Q: How does a small helical protein hold a surface that mixes exposed aromatic rings with serines and arginines? It has to cover the greasy parts while leaving the polar groups partners or water. Here that surface belongs to the ferredoxin subunit of nitrite reductase and ring-hydroxylating dioxygenase from Nitrososphaerota.

The target: MKEEASVQGKSVEVARMQEIPAGKIKHVEVDGKEIAVANIDGKYYAFDDRCGHSSARLSMGTINGNVVTCPFHGAQFDCTTGRKVRDANTVAPPTDGLPDVWKKNVEYAYNILSYIKTYDQKTYGVTVEGDRIKVSLLPAAVSR

The starting 63-residue minibinder: QYDLSPFEFADLLASALRTIYDMKKNGVSDEDIRAFAEEILEEYKDAKQYDEIKEFLEWLLNQ

Computed backbone of the complex, before any changes:
């Protein structure tokens, strides 16, 4: 029989250690999932690359300490736990000079953004074997 | 090709506007702002709305 059905197909090599220097984030795709892998002081953490409800990739953002800042609306997440540590900025910039062809879209988005909740990022287990970084497709336990 | 939903498209435009506005306000170089725009274009290169996204980003970069 069987065994644990999910174990074998859930750990995938995604990078070598030199591909992700300290303080950097790499976007990877594993079985159709978009995952960010961050190197924080020589330890590797993996989380969903798509910011909570927005289409931004956190891997395009910046890391300071353990915290990644989303490039679109500035939501912040702890890379080690996936927890939201700062909500997205939903205050619109000035649109006065914006051509009408796009102003409607921008205003529509900002009218909705304040009603959309920013969620914690799902995290994934990371194992390093030699210089190979592997990600488990089973969600890691959230630290709480 | 794929089709962005109305909200996905609107959020992309709104987000690019906010980010580039903040980058300019904070003195980020034109080169780095353009690099950010190019990353967006690469991400959405297969979207049906690609040409409009490109036109919008080019307009933003010229402000």
């Amino acid at each position: 029989m069987k065994e644990e059905a999910s174990v074998q197909g859930k750990s995938v090599e995604v990078a070598r250690m030199q591909e992700i220097p300290a303080g950097k984030i790499k976007h990877v795709e594993v079985d159709g999932k978009e995952i960010a892998v961050a190197n924080i002081d020589g330890k590797y953490y993996a989380f969903d690359d798509r910011c909570g409800h927005s289409s931004a990739r956190l891997s395009m953002g910046t890391i300071n300490g353990n915290v990644v800042t989303c490039p679109f609306h500035g939501a912040q997440f702890d890379c080690t736990t996936g927890r939201k540590v700062r909500d997205a900025n939903t205050v619109a910039p000035p649109t006065d000079g914006l051509p009408d062809v796009w102003k409607k879209n921008v205003e529509y988005a900002y009218n909705i953004l304040s009603y959309i909740k920013t969620y914690d990022q799902k995290t994934y287990g990371v194992t390093v074997e030699g210089d190979r970084i592997k990600v488990s497709l089973l969600p890691a336990a959230v630290s709480r | 090709q794929y089709d962005l939903s109305p909200f996905e498209f609107a959020d992309l435009l709104a987000s690019a506007l906010r980010t580039i506005y903040d980058m300019k306000k904070n003195g980020v170089s034109d080169e780095d702002i353009r690099a950010f725009a190019e990353e967006i274009l690469e991400e959405y290169k297969d979207a049906k709305q690609y040409d409009e996204i490109k036109e919008f980003l080019e307009w933003l970069l010229n402000q």

A: Every structure and binding effect here is computed, not measured. The binder's first helix lies against target F72, H73, P93 and the helical stretch around N105. Its second reaches target R50 and R57, and its third covers target W102. Each candidate edits the template, meaning the best binder so far.

Q: Assume Y2R, S15A and K54R are introduced. Is binding predicted to drop?

A: No, it's predicted to rise, and this becomes the template. In the first helix, A15 gives up serine's hydrogen bond to target H73 but stays against F72, while binder D11 gains hydrogen bonds to target S55. The binder's loop residue R2 sits near the like-charged target R57, and its third-helix R54 makes no lasting contact. No single edit can take the credit.

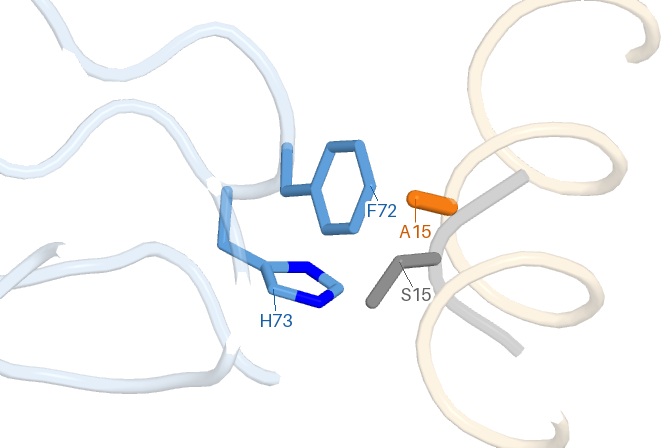
S15A beside target F72 and H73, with the old side chain gray, the new one orange and target residues blue. Each close-up shows one of several predicted models, with close polar atoms joined by dashes; the discussion ignores those that don't recur across predictions.

Q: What does F56Y do to affinity?

A: It leaves predicted affinity about the same, so the template stays. Either ring on the third helix rests against target W102, and the hydroxyl seems to add nothing.

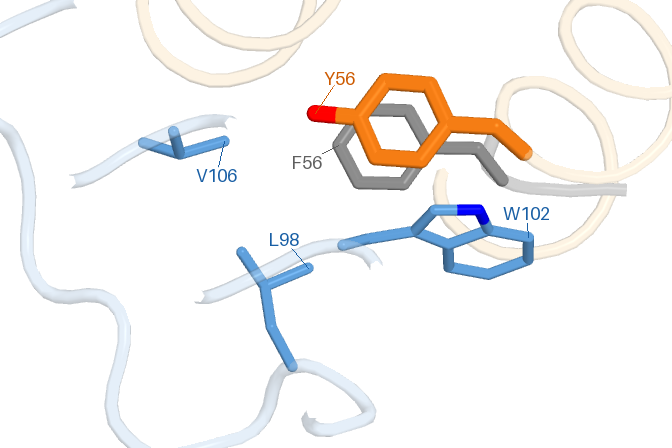
F56Y with target L98, W102 and V106.

Q: Is E43Q a gain-of-affinity edit?

A: No, predicted affinity is essentially unchanged, and E43 stays. Glutamine on the second helix loses the salt bridge to target R57 but still touches M60, suggesting that this charge pair contributes little.

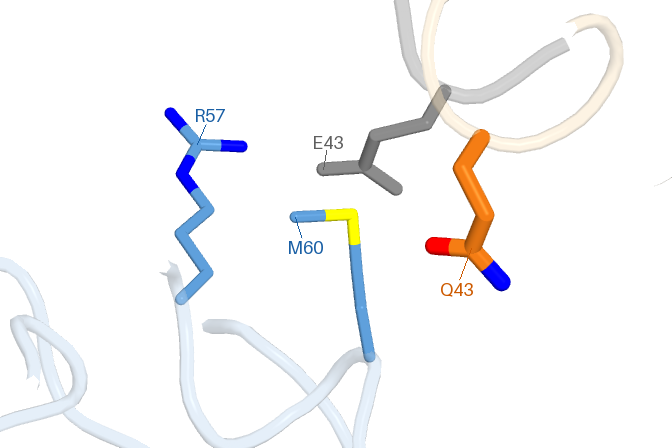
E43Q with target R57 and M60.

Q: What happens when the binder carries Y44W?

A: Binding is expected to deteriorate. The second-helix tyrosine only grazes target F72, and tryptophan finds no stable contact, although binder E43 gains a salt bridge to target R50. These contacts don't readily explain the loss.

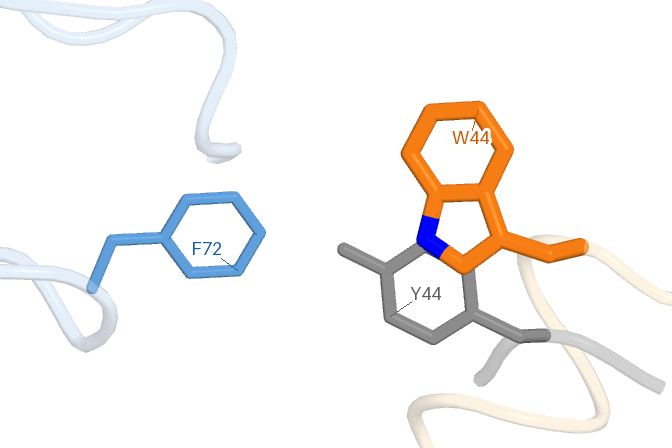
Y44W with target F72.

Q: In what direction, if any, do R2W, D11E, A14L and A15I move binding?

A: Sharply downward, by prediction, with no reliable placement of the binder from which to read new contacts. In the template, D11 hydrogen-bonds to target S54, S55 and H73, A14 meets target V106 and Y110, and A15 meets target F72. Enlarging all three may crowd the first helix off the surface, but their effects can't be separated from each other or from the loop edit.

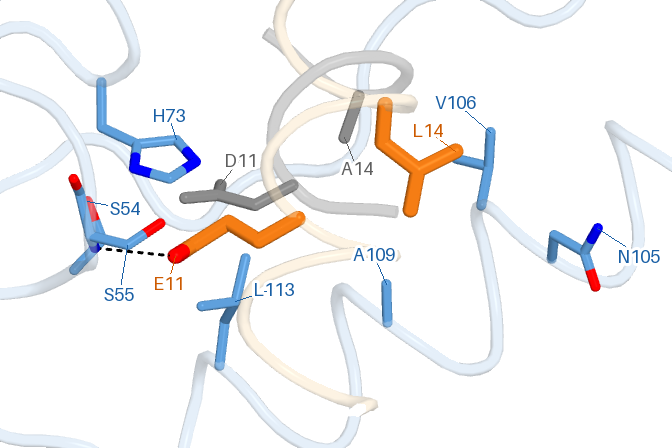
D11E and A14L with target S54, S55, H73, N105, V106, A109 and L113.

Q: Would a D11I candidate beat the template?

A: Probably not; it's predicted to fall short. Isoleucine touches target S54, A109 and L113, but can't supply aspartate's hydrogen bonds. Binder F9 and A14 also lose contact with target N105 and V106, respectively. This polar spot apparently values a hydrogen-bond acceptor above extra hydrocarbon.

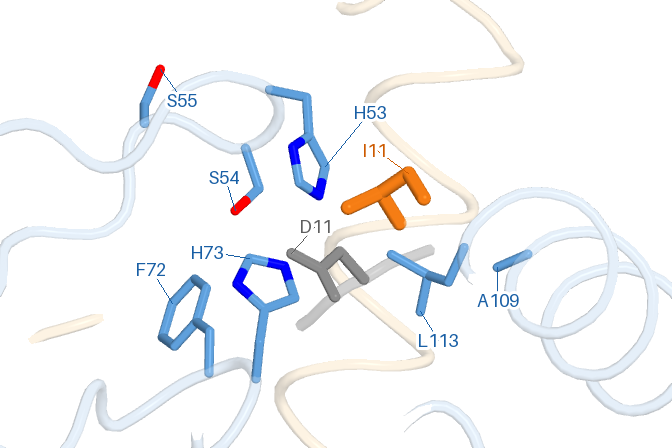
D11I with target S54, S55, H73, A109 and L113 among the surrounding residues.

Q: Assume L13P is introduced. Is binding predicted to drop?

A: Yes, it's predicted to drop steeply. Leucine lies against target W102 and N105, whereas proline keeps only W102. Lacking a backbone amide hydrogen, proline probably distorts the first helix. That would explain why binder D11 loses some hydrogen bonds while new packing appears elsewhere.

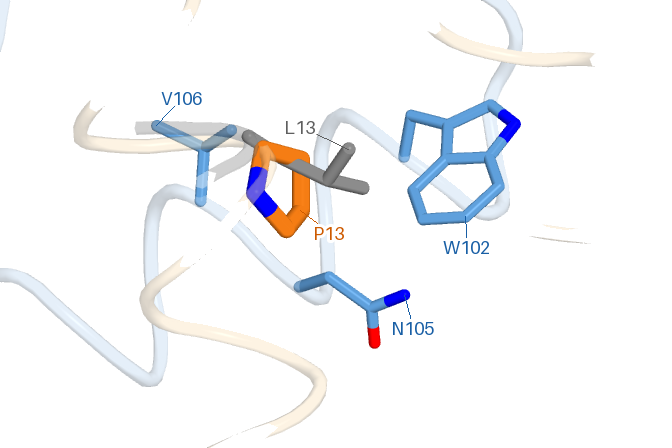
L13P with target W102, N105 and V106.

Q: What does L12K do to affinity?

A: It reduces predicted affinity. Lysine touches target F72 as leucine does, but neighboring binder D11 loses its bonds to target S54 and S55. A charge beside that ring may unsettle this part of the first helix.

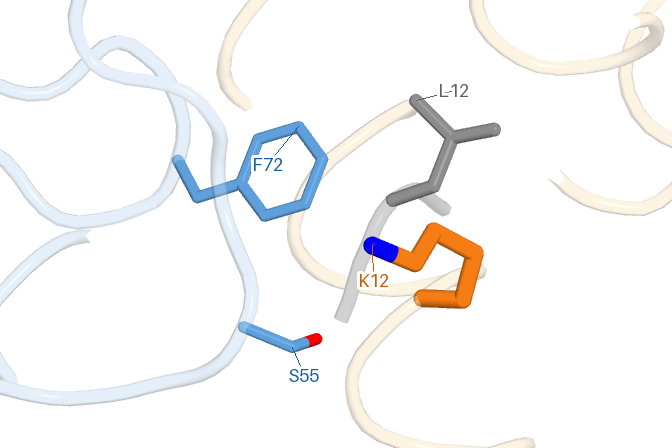
L12K with target S55 and F72.

Q: Is P6Y a gain-of-affinity edit?

A: Yes, predicted affinity improves, and the template takes it up. Near the start of the first helix, proline hardly reaches target Y108. Tyrosine lies against that ring and hydrogen-bonds to target N105, so it plausibly serves both the aromatic and the polar side of this patch.

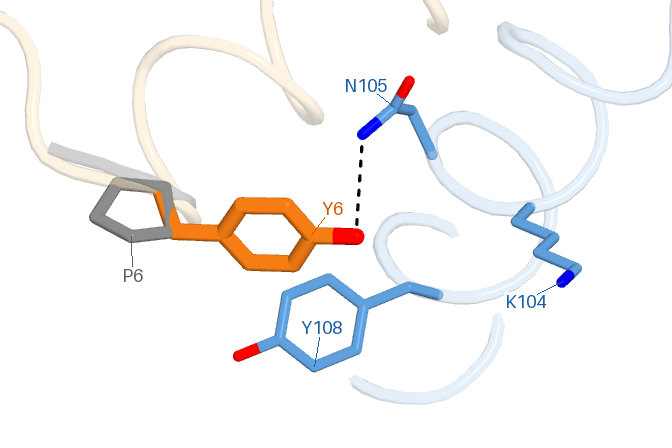
P6Y with target K104, N105 and Y108.

Q: What happens when the binder carries E39M?

A: Binding is expected to stay level, so the template is unchanged. The second-helix glutamate has no lasting contact, and methionine merely brushes target M60, apparently too lightly to matter.

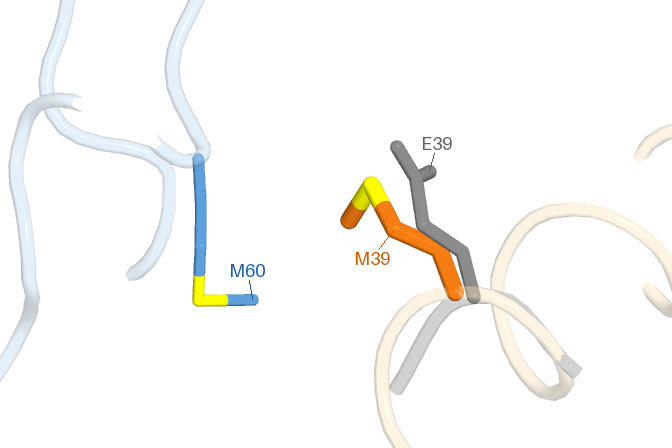
E39M with target M60.

Q: In what direction, if any, does E8Y move binding?

A: Downward, in the prediction. This first-helix position stays against target S55 and gains F72, but forfeits its salt bridge to R50. Binder D11 also loses its bonds to target S55. The added ring seems a poor trade for those polar interactions.

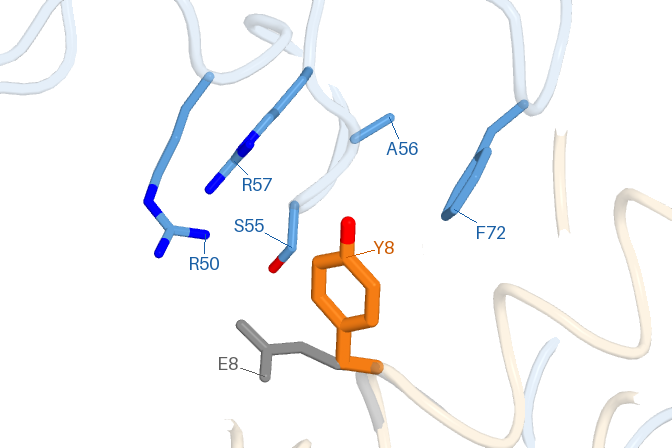
E8Y with target R50, S55, A56, R57 and F72.

Q: Would a candidate with N26A, E31S and A47V beat the template?

A: Probably not; its predicted binding is weaker. These positions, in the first helix, second helix and a loop, make no stable target contact before or after. Elsewhere, binder E8 leaves target S55, binder R2 nears the like-charged target R50, and binder R18 gains a bond to target A92's backbone. The contacts offer no clear cause.

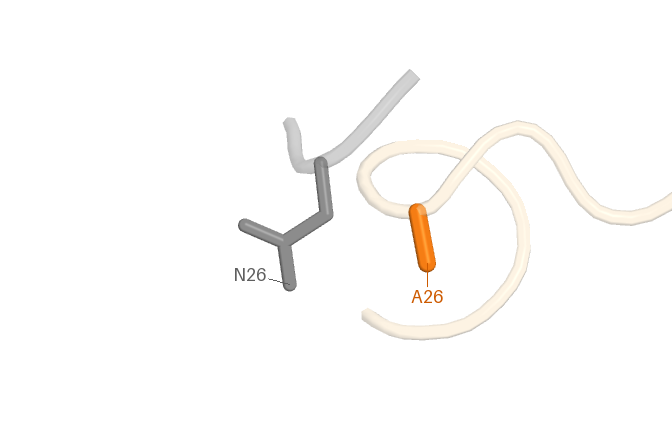
N26A, with no target residue near enough to draw.

Q: Assume A10P is introduced. Is binding predicted to drop?

A: Yes, it's predicted to drop. Proline keeps alanine's contacts with target N105 and Y108, but binder Y6 loses its hydrogen bond, and binder F7 and F9 lose packing on that same patch. A distorted first helix is the likely reason.

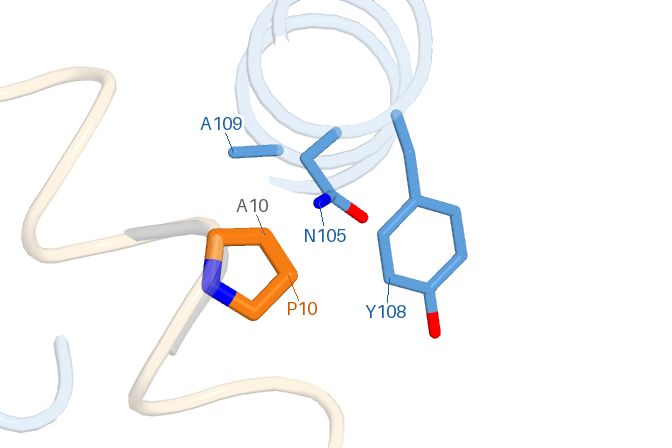
A10P with target N105, Y108 and A109.

Q: What do A15M, Y44R and E55T do to affinity?

A: They greatly reduce predicted affinity. Binder M15 still meets target F72, and third-helix T55 still meets target W102. Binder R44 brings positive charge near target R50, and binder D11 loses its bond to target S54. Crowding at 15 and repulsion at 44 may outweigh new salt bridges elsewhere, but neither is isolated.

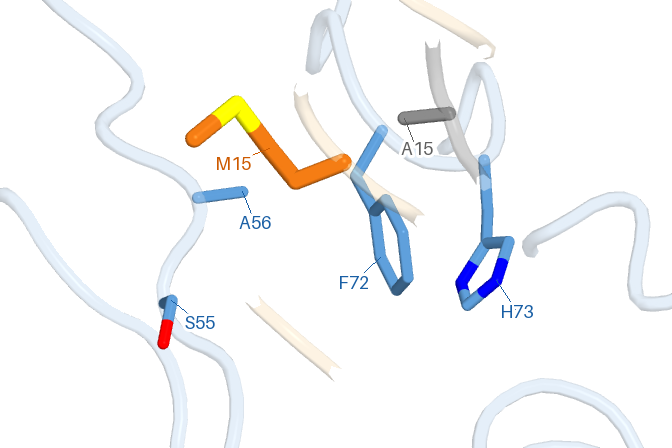
A15M with target S55, A56, F72 and H73.

Q: Is R2Y with Y6P and E55A a gain-of-affinity combination?

A: No, it reduces predicted affinity. Y2 removes a like charge near target R57, and A55 keeps glutamate's contact with target W102. P6, however, gives up the bond to target N105 and most contact with Y108. Since P6Y helps alone, its reversal is the likeliest cause.

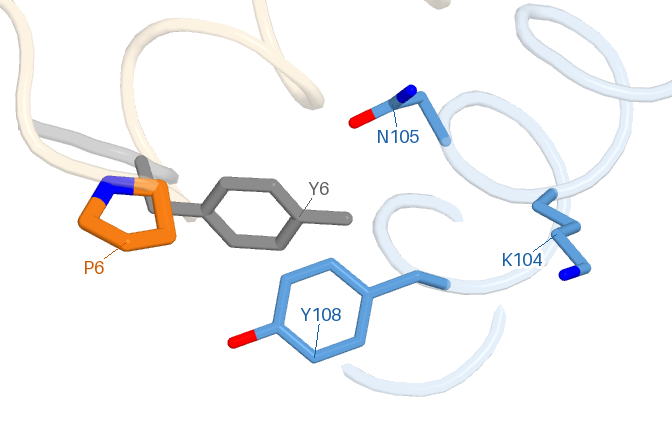
Y6P with target K104, N105 and Y108.

Q: What happens when the binder carries D3N, V28A, E39M and E55A?

A: Binding is expected to improve, and this becomes the template. Loop positions 3 and 28 have no lasting target contact either way, M39 grazes target M60, and A55 remains against target W102. Shedding negative charge might help, but E39M alone is neutral, and the contacts leave the gain unexplained.

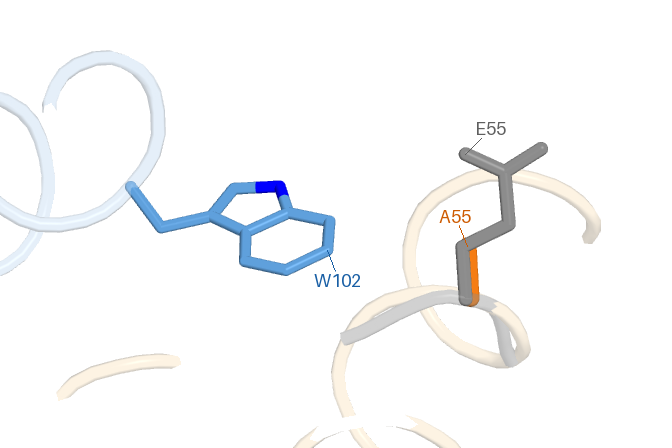
E55A with target W102.

Q: In what direction, if any, do Y6I, E43W, Y44I and F56Q move binding?

A: Far downward, by prediction. I6 keeps target Y108 but loses the bond to N105. W43 trades its salt bridge for packing across target S55, A56, R57, M60 and F72, while I44 loses target M60. Q56 touches target V101 and W102 and hydrogen-bonds to the latter, but offers no ring. Binder E8 also loses its bridge to target R50. Broader packing apparently fails to compensate, though no edit can be singled out.

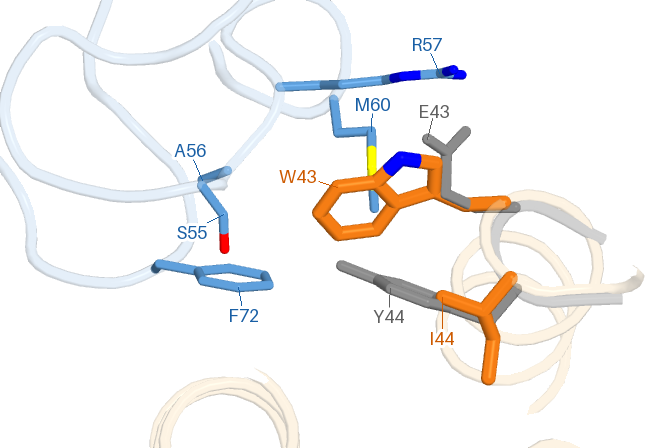
E43W and Y44I with target S55, A56, R57, M60 and F72, the old binder laid onto the new pose.

Q: Which candidate is best overall?

A: The one carrying Y2R, D3N, P6Y, S15A, V28A, E39M, K54R and E55A. It is predicted to bind far better than the start, with a confidently modelled interface.

Its sequence: QRNLSYFEFADLLAAALRTIYDMKKNGASDEDIRAFAEMILEEYKDAKQYDEIRAFLEWLLNQ

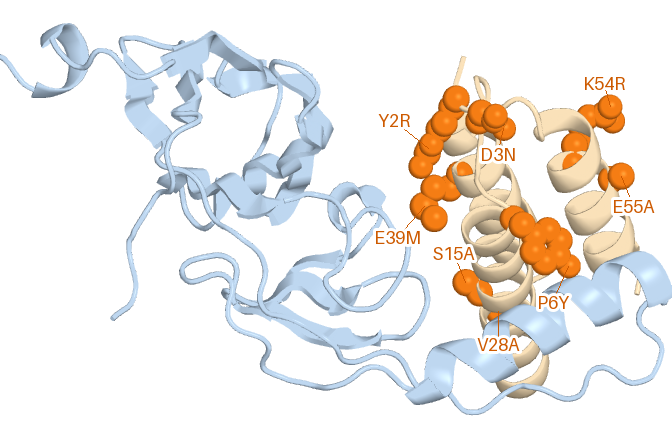
The whole final complex, with the target pale blue, the binder pale orange and side chains that differ from the start as orange spheres.

Q: What does this target want from a binder?

A: The predictions favor an unbroken first helix carrying most of the interface. On it, they favor tyrosine at 6 for target N105 and Y108, glutamate at 8 for target R50, aspartate at 11 for target S54, S55 and H73, and leucines at 12 and 13 for target F72 and W102. Alanine suits 10, and small side chains seem to suit 14 and 15, though the evidence for those two comes from combined edits. On the third helix, F56 and W59 cover target W102, with tyrosine serving equally at 56.

The predictions disfavor proline at binder positions 10 and 13, lysine at 12, tryptophan at 44, and trading the polar interactions at 8 or 11 for more hydrophobic contact.